Engineer: The target is a 2OG-Fe(II) oxygenase from Sphingomonadales: MAVPQLTPHVPTPDDKDNPDRARLRRIGRQVRERLAANPAVYKVQVEKAELYALGGFLTPDECQRLIALTDAVARPSSAFDADYSSGYRTSYSGDPDPTDPFVRRIQRRIDDLLGIDPSFGETIQGQRYLPGQQFQAHTDWFPANTPYWPQEKNRGGQRSYTTMVFLNAVEQGGETDFPRLGITFTPMPGVLLIWNNADEQGRPNPWTIHAGTPVIKGVKHIVTKWYRARRWH

The starting binder is a nanobody: EVQLVESGGGLVQPGRSLTLSCAASGFPVSQSDMGWYRQAPGKQRELVAAIKDGKLHFADSVKGRFTISRDNAKNSIYLQMNSLRPEDTALYYCARIIDAYRGIPFVVWGQGTQVTVSS

Computed backbone of the complex, before any changes:
């Protein structure tokens, strides 16, 4: 008899208090068309989610510069994550200065790739994982029943797209795993991952549940950049 | 859509044999790097056996006891497990190993089939 085949239940992200369903559909269609027209972008062949990858998005030098910027300001990940799921993320956060001309160039490169209005984008966030650190399974959608959702609703609403770049190789562990899709990405410097947090109807897509697996040997560095349904301010 | 469906797991006594099957769809097994991985409770997922670049690979712990094969007509791969030991108890996953064609290494997993070896 088959045993449970997936990770423990992660609650389905809810669509409560989401006034932006039509905007999320529109952003999804625009980005989908733009990425489909780009021969450098690999569309992962799954039907339940829109997941893409691009190799060599950052050069090794660019990766090292972002690592240095992250390490210069790294601190334990914020209590904001603790409210969402206590203790499930054990990384260090270090946000590169968004006014740094190099950081601006990287942000613009991501904006142009997706074709999303730059004002919808959050600034780049850096993350560092030491051995034993991880980020348990989650989606990037904001739950409506949290104390921070009213503010985030007014700051641009739900997250439409997630982008994430691996900045270095990790000797063992530190993968990005999509357990419901059955896909695991191995860290490789300069690889960009992209996914739509919404489905084709502008509703939260639970198939985008993902995790950063524990780092066993080495150190993992990534940067993320999220996009909202509306202007982020 | 790429799918991998494992079957053939179960409860078995030490020293006995099992054959695991993996039916693939959405791609040709004959032209793909394929493997079997396993994950025991509290441990990381590990490679058991693979067909990669036309060569067979095995973990040291199963060498001589396990064999891997493919059936191109059924678009399937198999893991023959002989002389099973309690330490072979794990969830066994079929995997498609995607080479870094564009510098993007990833693995596509099935949902797994449980093998339990105990008296």
């Amino acid at each position: 008899m088959a045993v449970p085949q997936l990770t423990p239940h992660v609650p389905t992200p809810d669509d409560k208090d989401n006034p932006d369903r039509a905007r999320l559909r529109r952003i999804g269609r625009q980005v989908r068309e733009r990425l489909a027209a780009n021969p450098a972008v690999y569309k992962v062949q799954v039907e339940k989610a829109e997941l893409y990858a691009l190799g060599g998005f950052l050069t090794p030098d660019e990766c090292q510069r972002l690592i240095a910027l992250t390490d210069a300001v790294a601190r334990p990940s914020s209590a904001f994550d603790a409210d969402y799921s206590s203790g499930y993320r054990t990384s260090y956060s270090g946000d590169p200065d968004p006014t740094d001309p190099f950081v601006r160039r990287i942000q613009r490169r991501i904006d142009d790739l997706l074709g999303i209005d730059p004002s919808f984008g959050e600034t780049i966030q850096g993350q560092r994982y030491l051995p034993g650190q991880q980020f348990q399974a989650h989606t990037d959608w904001f739950p409506a029943n949290t104390p921070y959702w009213p503010q985030e609703k007014n700051r641009g609403g739900q997250r439409s797209y997630t982008t994430m770049v691996f900045l270095n190789a990790v000797e063992q562990g530190g993968e990005t795993d999509f357990p419901r899709l059955g896909i695991t990405f191995t860290p490789m410097p300069g690889v960009l991952l992209i996914w739509n947090n919404a489905d084709e109807q502008g509703r939260p897509n639970p198939w985008t549940i993902h995790a950063g697996t524990p780092v066993i040997k080495g150190v993992k560095h990534i940067v993320t950049k999220w996009y909202r349904a509306r202007r982020w301010h | 859509e790429v799918q991998l469906v494992e079957s053939g797991g179960g409860l078995v006594q030490p020293g006995r044999s099992l054959t695991l099957s993996c039916a693939a769809s959405g791609f040709p097994v004959s032209q793909s790097d394929m493997g079997w991985y396993r994950q025991a409770p509290g441990k990381q997922r590990e490679l058991v056996a693979a067909i990669k670049d036309g060569k067979l690979h095995f973990a040291d712990s199963v060498k001589g006891r396990f064999t891997i094969s493919r059936d191109n007509a059924k678009n399937s791969i198999y893991l023959q497990m002989n002389s099973l030991r309690p330490e072979d108890t794990a969830l066994y996953y079929c995997a498609r190993i995607i080479d870094a064609y564009r510098g993007i290494p990833f693995v596509v997993w099935g949902q797994g089939t449980q093998v339990t070896v105990s008296s």

Analyst: Everything said here about structures and binding comes from computational predictions rather than measurements.

Engineer: Numbering sequentially along each chain, is there any binding penalty from V108->L in the binder's CDR3 loop?

Analyst: Yes, a penalty is predicted, so the starting binder remains the reference. Valine only grazes target G182 and I183, while the longer leucine rests against I183. That closer contact doesn't explain the loss.

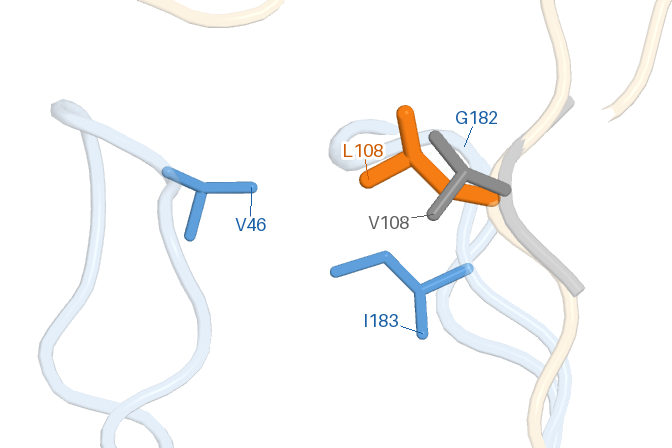
V108->L beside target V46, G182 and I183, with the old side chain gray, the new one orange and target residues blue. The close-ups each come from a single predicted structure, whose polar contacts are dashed; the description keeps to bonds found in a majority of the models.

Engineer: I104->W, also in CDR3, would impair recognition of the target. True?

Analyst: True, predicted recognition is severely impaired. Isoleucine nestles against target A53, L54, G55 and F185, a largely nonpolar patch. With tryptophan, the binder has no reliable placement, perhaps because the double ring is too bulky.

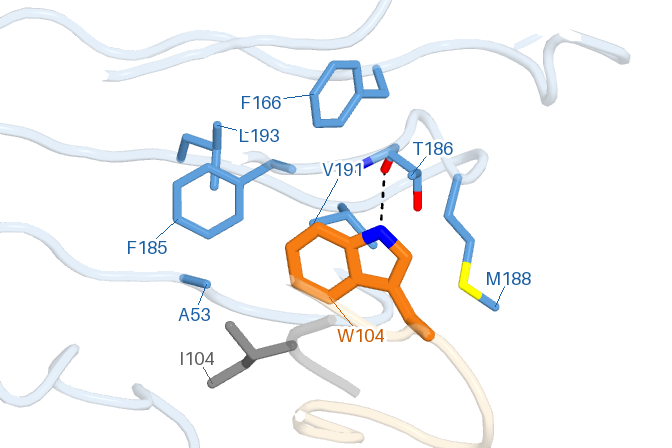
I104->W near target A53, F166 and F185, with the old binder overlaid on the new pose.

Engineer: How should the I104->H variant rank against the reference?

Analyst: Far below it in predicted binding. Again the binder's position is uncertain. Histidine is smaller than tryptophan, but its polar ring is probably a poor substitute for isoleucine on that patch.

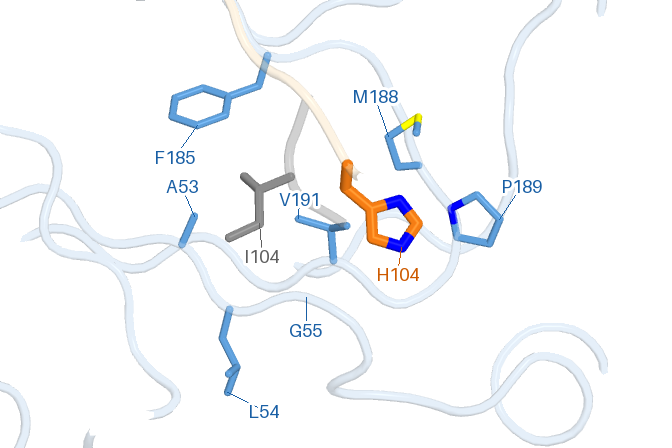
I104->H with target A53, L54, G55 and F185.

Engineer: Were the binder to carry I104->Y, how would it fare?

Analyst: It is expected to fare far worse, with no dependable pose. All three ring replacements fail, suggesting that the patch prefers a compact aliphatic side chain. I104 stays.

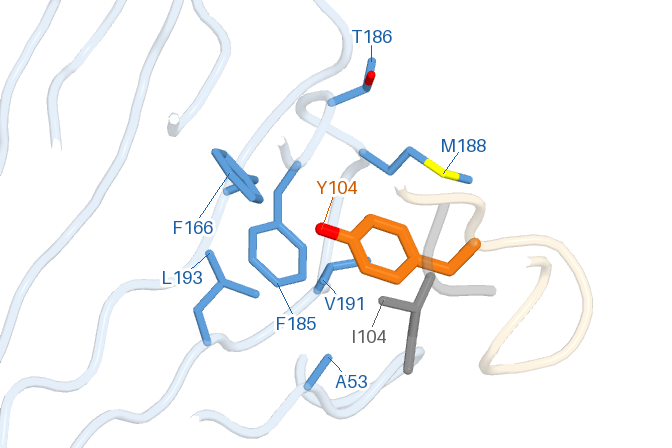
I104->Y with target A53, F166, F185 and M188.

Engineer: Explain what the neighbouring change G103->T does to binding.

Analyst: It enhances predicted binding, and this variant becomes the reference. Like glycine, threonine only brushes target G55, M188 and V191. Elsewhere, binder L91 meets target P4 and binder A100 meets target Y42, while binder R102 loses its hydrogen bond to the backbone of target P39. Threonine may restrict the loop's shape, but its own contacts don't explain the gain.

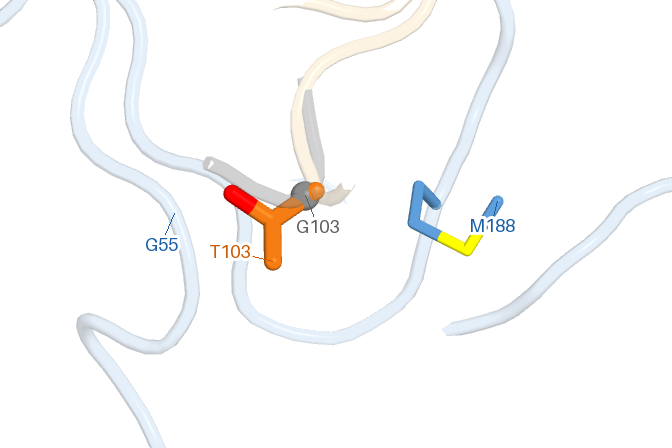
G103->T beside target G55 and M188.

Engineer: How would you characterise the impact of F106->V, in CDR3, on the bound state?

Analyst: The modelled bound state is destabilised, so F106 stays. Phenylalanine lies against target Y42 and F185, whereas valine reaches only F185. Binder V108 gains contact with target I183, but that apparently cannot replace a ring spanning both aromatic residues.

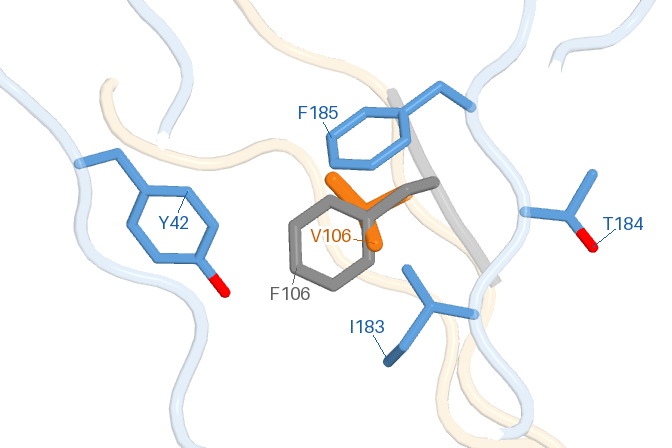
F106->V with target Y42, I183, T184 and F185.

Engineer: Any binding penalty from T103->G/V108->N?

Analyst: None; the prediction is a bonus, and this becomes the reference. Both positions still only skim the target, 103 near G55, M188 and V191, and 108 near G182 and I183. The pose shifts, however: binder R102 hydrogen-bonds to the backbone of target P39 and A40, and binder V2 meets target Q45. The binder's L91 and A100 contacts disappear, and its I104 leaves target G55.

With glycine restored, only N108 distinguishes this variant from the start, so asparagine accounts for the advantage over that design. A small polar residue may suit this lightly contacting position better than valine or leucine.

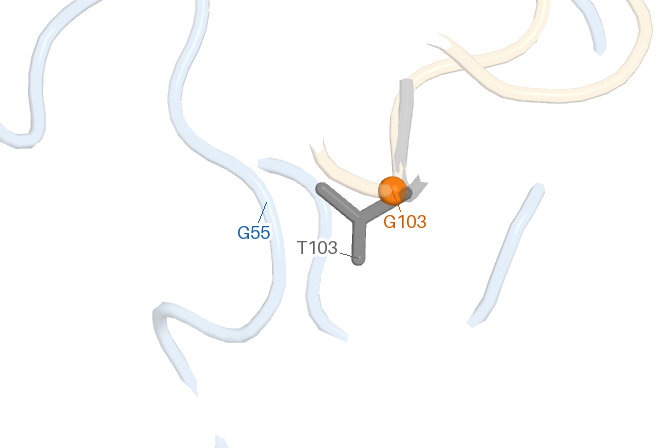
T103->G beside target G55.

Engineer: Y101->E, in CDR3, would impair recognition. True?

Analyst: True, modelled recognition suffers greatly. In the reference, binder Y101 leans on target Y42. Glutamate finds no lasting partner, and binder R102 loses its bond to target A40. A charged side chain probably cannot replace the aromatic surface.

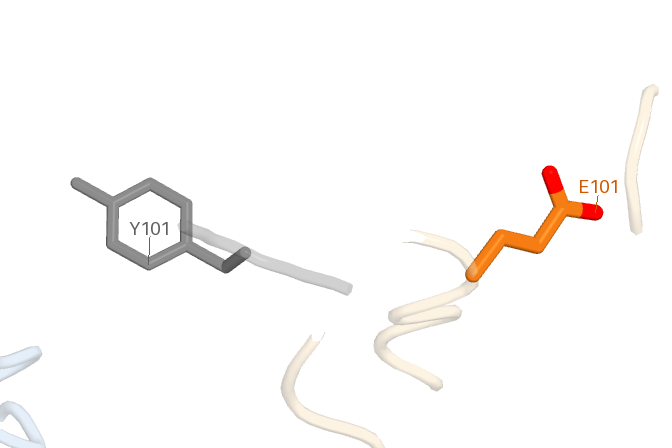
Y101->E, with the old binder overlaid on the new pose and no target residue near enough to draw.

Engineer: Where does Y101->L rank against the reference?

Analyst: Far below it in computed binding, so Y101 stays. Leucine also fails to hold target Y42, and binder V2 leaves target Q45. As with glutamate, the binder's framework Q44 gains contact with target P214 and I216 without rescuing the variant. Hydrophobicity alone seems insufficient; tyrosine's reach and flat ring probably matter.

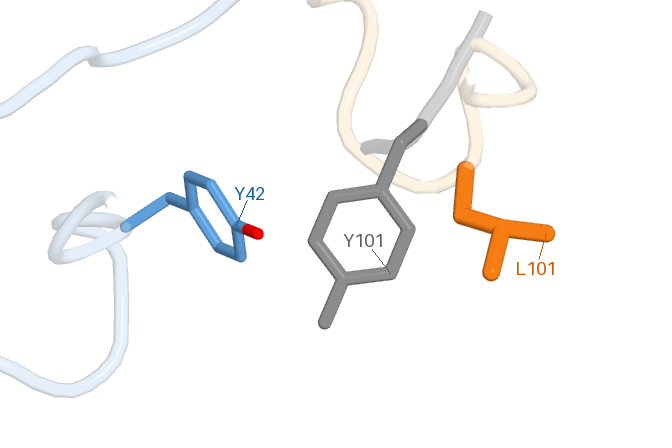
Y101->L beside target Y42.

Engineer: Were the binder to carry V107->L in CDR3, how would it fare?

Analyst: Far worse than the reference, by prediction. The backbone hydrogen bond to target T184 survives, and binder Q44 and N108 gain contact with target I216 and I183, respectively. But binder R102 loses its bonds to target P39 and A40, and binder V2 leaves target Q45. Leucine may disturb how the loop sits.

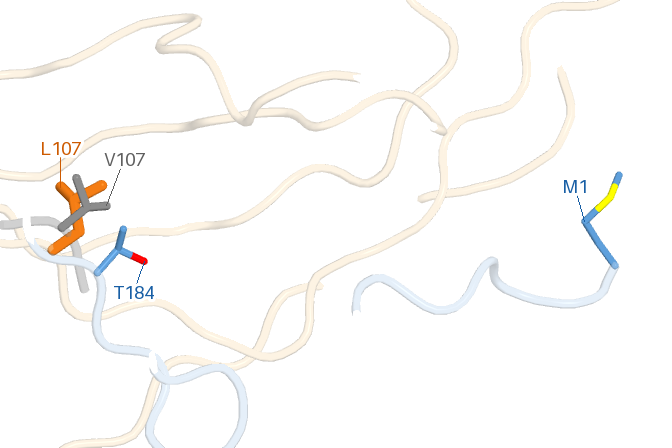
V107->L with target M1 and T184.

Engineer: Explain what N108->P does to binding.

Analyst: It sharply impairs predicted binding. Asparagine sits lightly by target G182 and I183; with proline, no trustworthy pose emerges. The flanking binder residues, V107 and W109, form backbone hydrogen bonds with target T184 and G182, and proline's constrained backbone may distort that pairing.

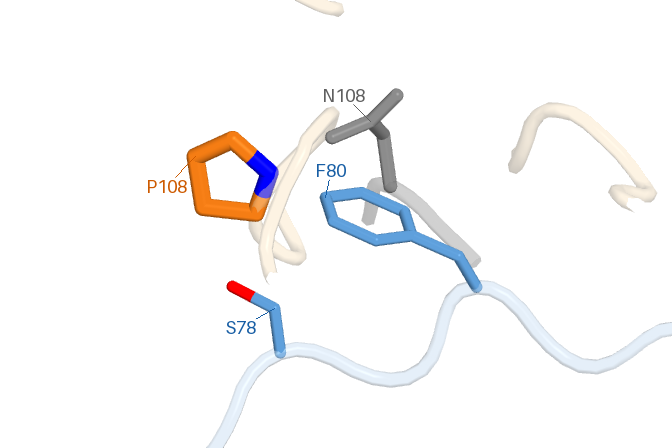
N108->P near target S78 and F80, with the old binder overlaid on the new pose.

Engineer: How does R102->F/I104->Y, both in CDR3, affect the bound state?

Analyst: The computed bound state is strongly destabilised, and the binder's placement is uncertain. Phenylalanine lacks arginine's side-chain donors for hydrogen bonding near target P39 and A40. Tyrosine replaces the isoleucine lying against target Y42, A53, L54 and F185. I104->Y already does badly alone, so the share of R102->F is unclear.

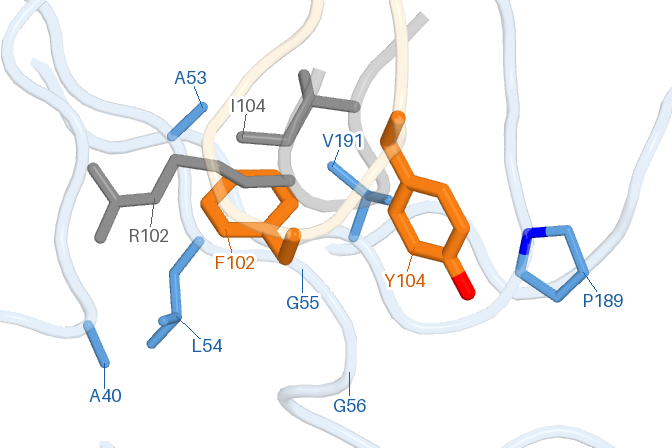
R102->F/I104->Y with target A40, A53, L54 and G55.

Engineer: Any binding penalty from the CDR3 pair D99->Y/V107->M?

Analyst: Yes, a large predicted penalty. The binder adopts a different pose. Its D99 has no stable partner, whereas Y99 touches target Y148, and its position 107 trades the backbone bond with target T184 for contact with target T146. Losing the strand pairing is a plausible cause, but neither change can be blamed individually.

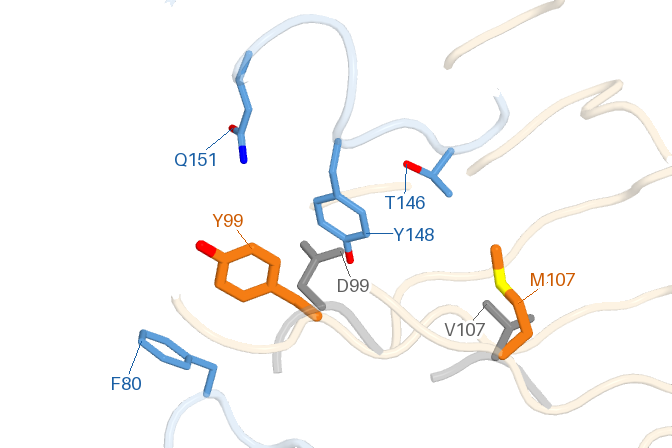
D99->Y/V107->M near target F80, T146, Y148 and Q151, with the old binder overlaid on the new pose.

Engineer: F106->Y/V107->I would impair recognition. True?

Analyst: True, it is predicted to be much poorer. Binder Y106 keeps phenylalanine's contacts with target Y42, I183 and F185 and adds a hydrogen bond to Y42. Binder I107 retains the backbone bond to target T184. Binder Q44 gains target I216, while binder V2 loses target Q45. These contacts don't explain so large a drop, and the two changes cannot be separated.

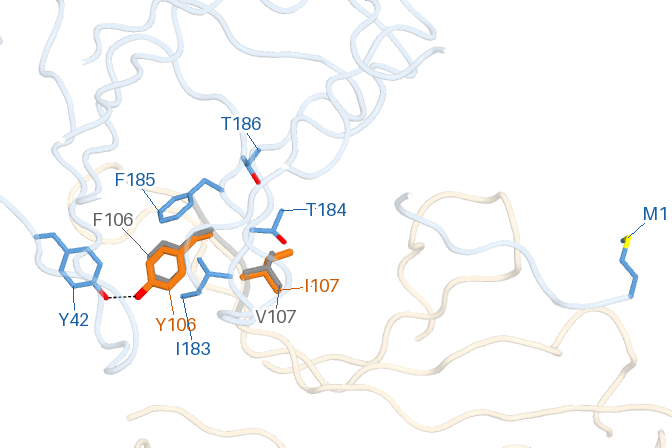
F106->Y/V107->I with target Y42, I183, T184 and F185.

Engineer: How should V107->K rank against the reference?

Analyst: Above it in predicted binding, making it the new reference. Lysine keeps valine's backbone bond to target T184, and binder Q44 gains contact with target P214. A flexible, charged side chain may suit this spot better than a hydrophobic one, though lysine shows no new contact to account for the gain.

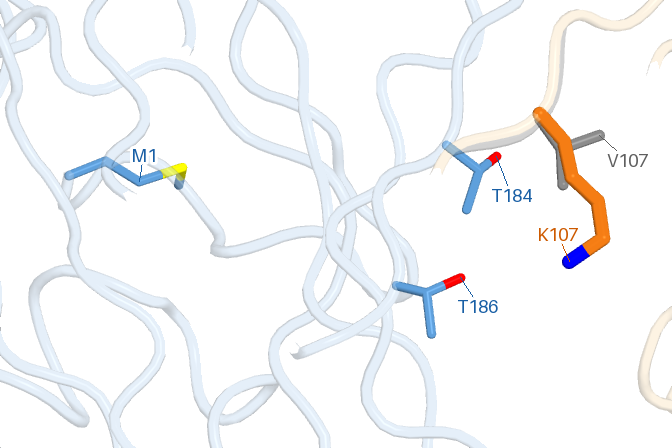
V107->K with target M1, T184 and T186.

Engineer: Which variant is best overall?

Analyst: The one carrying V107->K/V108->N relative to the start. Its predicted binding is far better, and its interface is modelled with confidence: EVQLVESGGGLVQPGRSLTLSCAASGFPVSQSDMGWYRQAPGKQRELVAAIKDGKLHFADSVKGRFTISRDNAKNSIYLQMNSLRPEDTALYYCARIIDAYRGIPFKNWGQGTQVTVSS

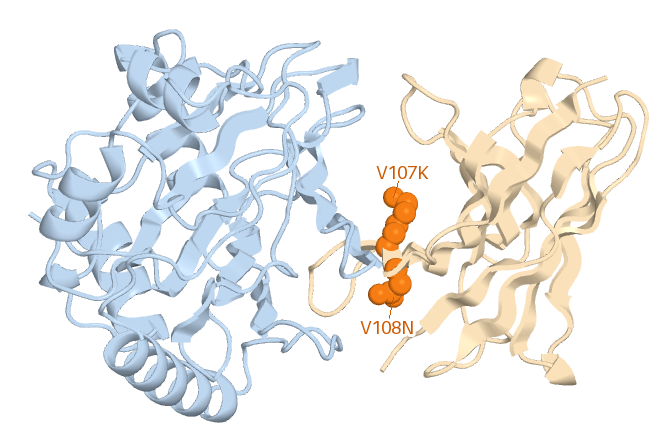
The whole final complex, with the target pale blue, the binder pale orange and side chains that differ from the start as orange spheres.

Engineer: What does this target want from a binder?

Analyst: The predictions favour backbone pairing along the target's G182 to T186 stretch: binder P105 with target T186, binder K107 with target T184, and the binder's framework W109 with target G182. Around that pairing, they favour compact, aliphatic binder I104 against target A53, L54 and F185, and aromatic binder Y101 and F106 against target Y42.

In the best model, binder R102 also bonds to the backbone of target P39 and A40, and binder R45 forms a salt bridge with target D177, though no variant isolates either contribution.

At binder positions 107 and 108, the predictions favour lysine and asparagine over valine or leucine. They argue against rings at 104, glutamate or leucine at 101, valine at 106, and proline at 108.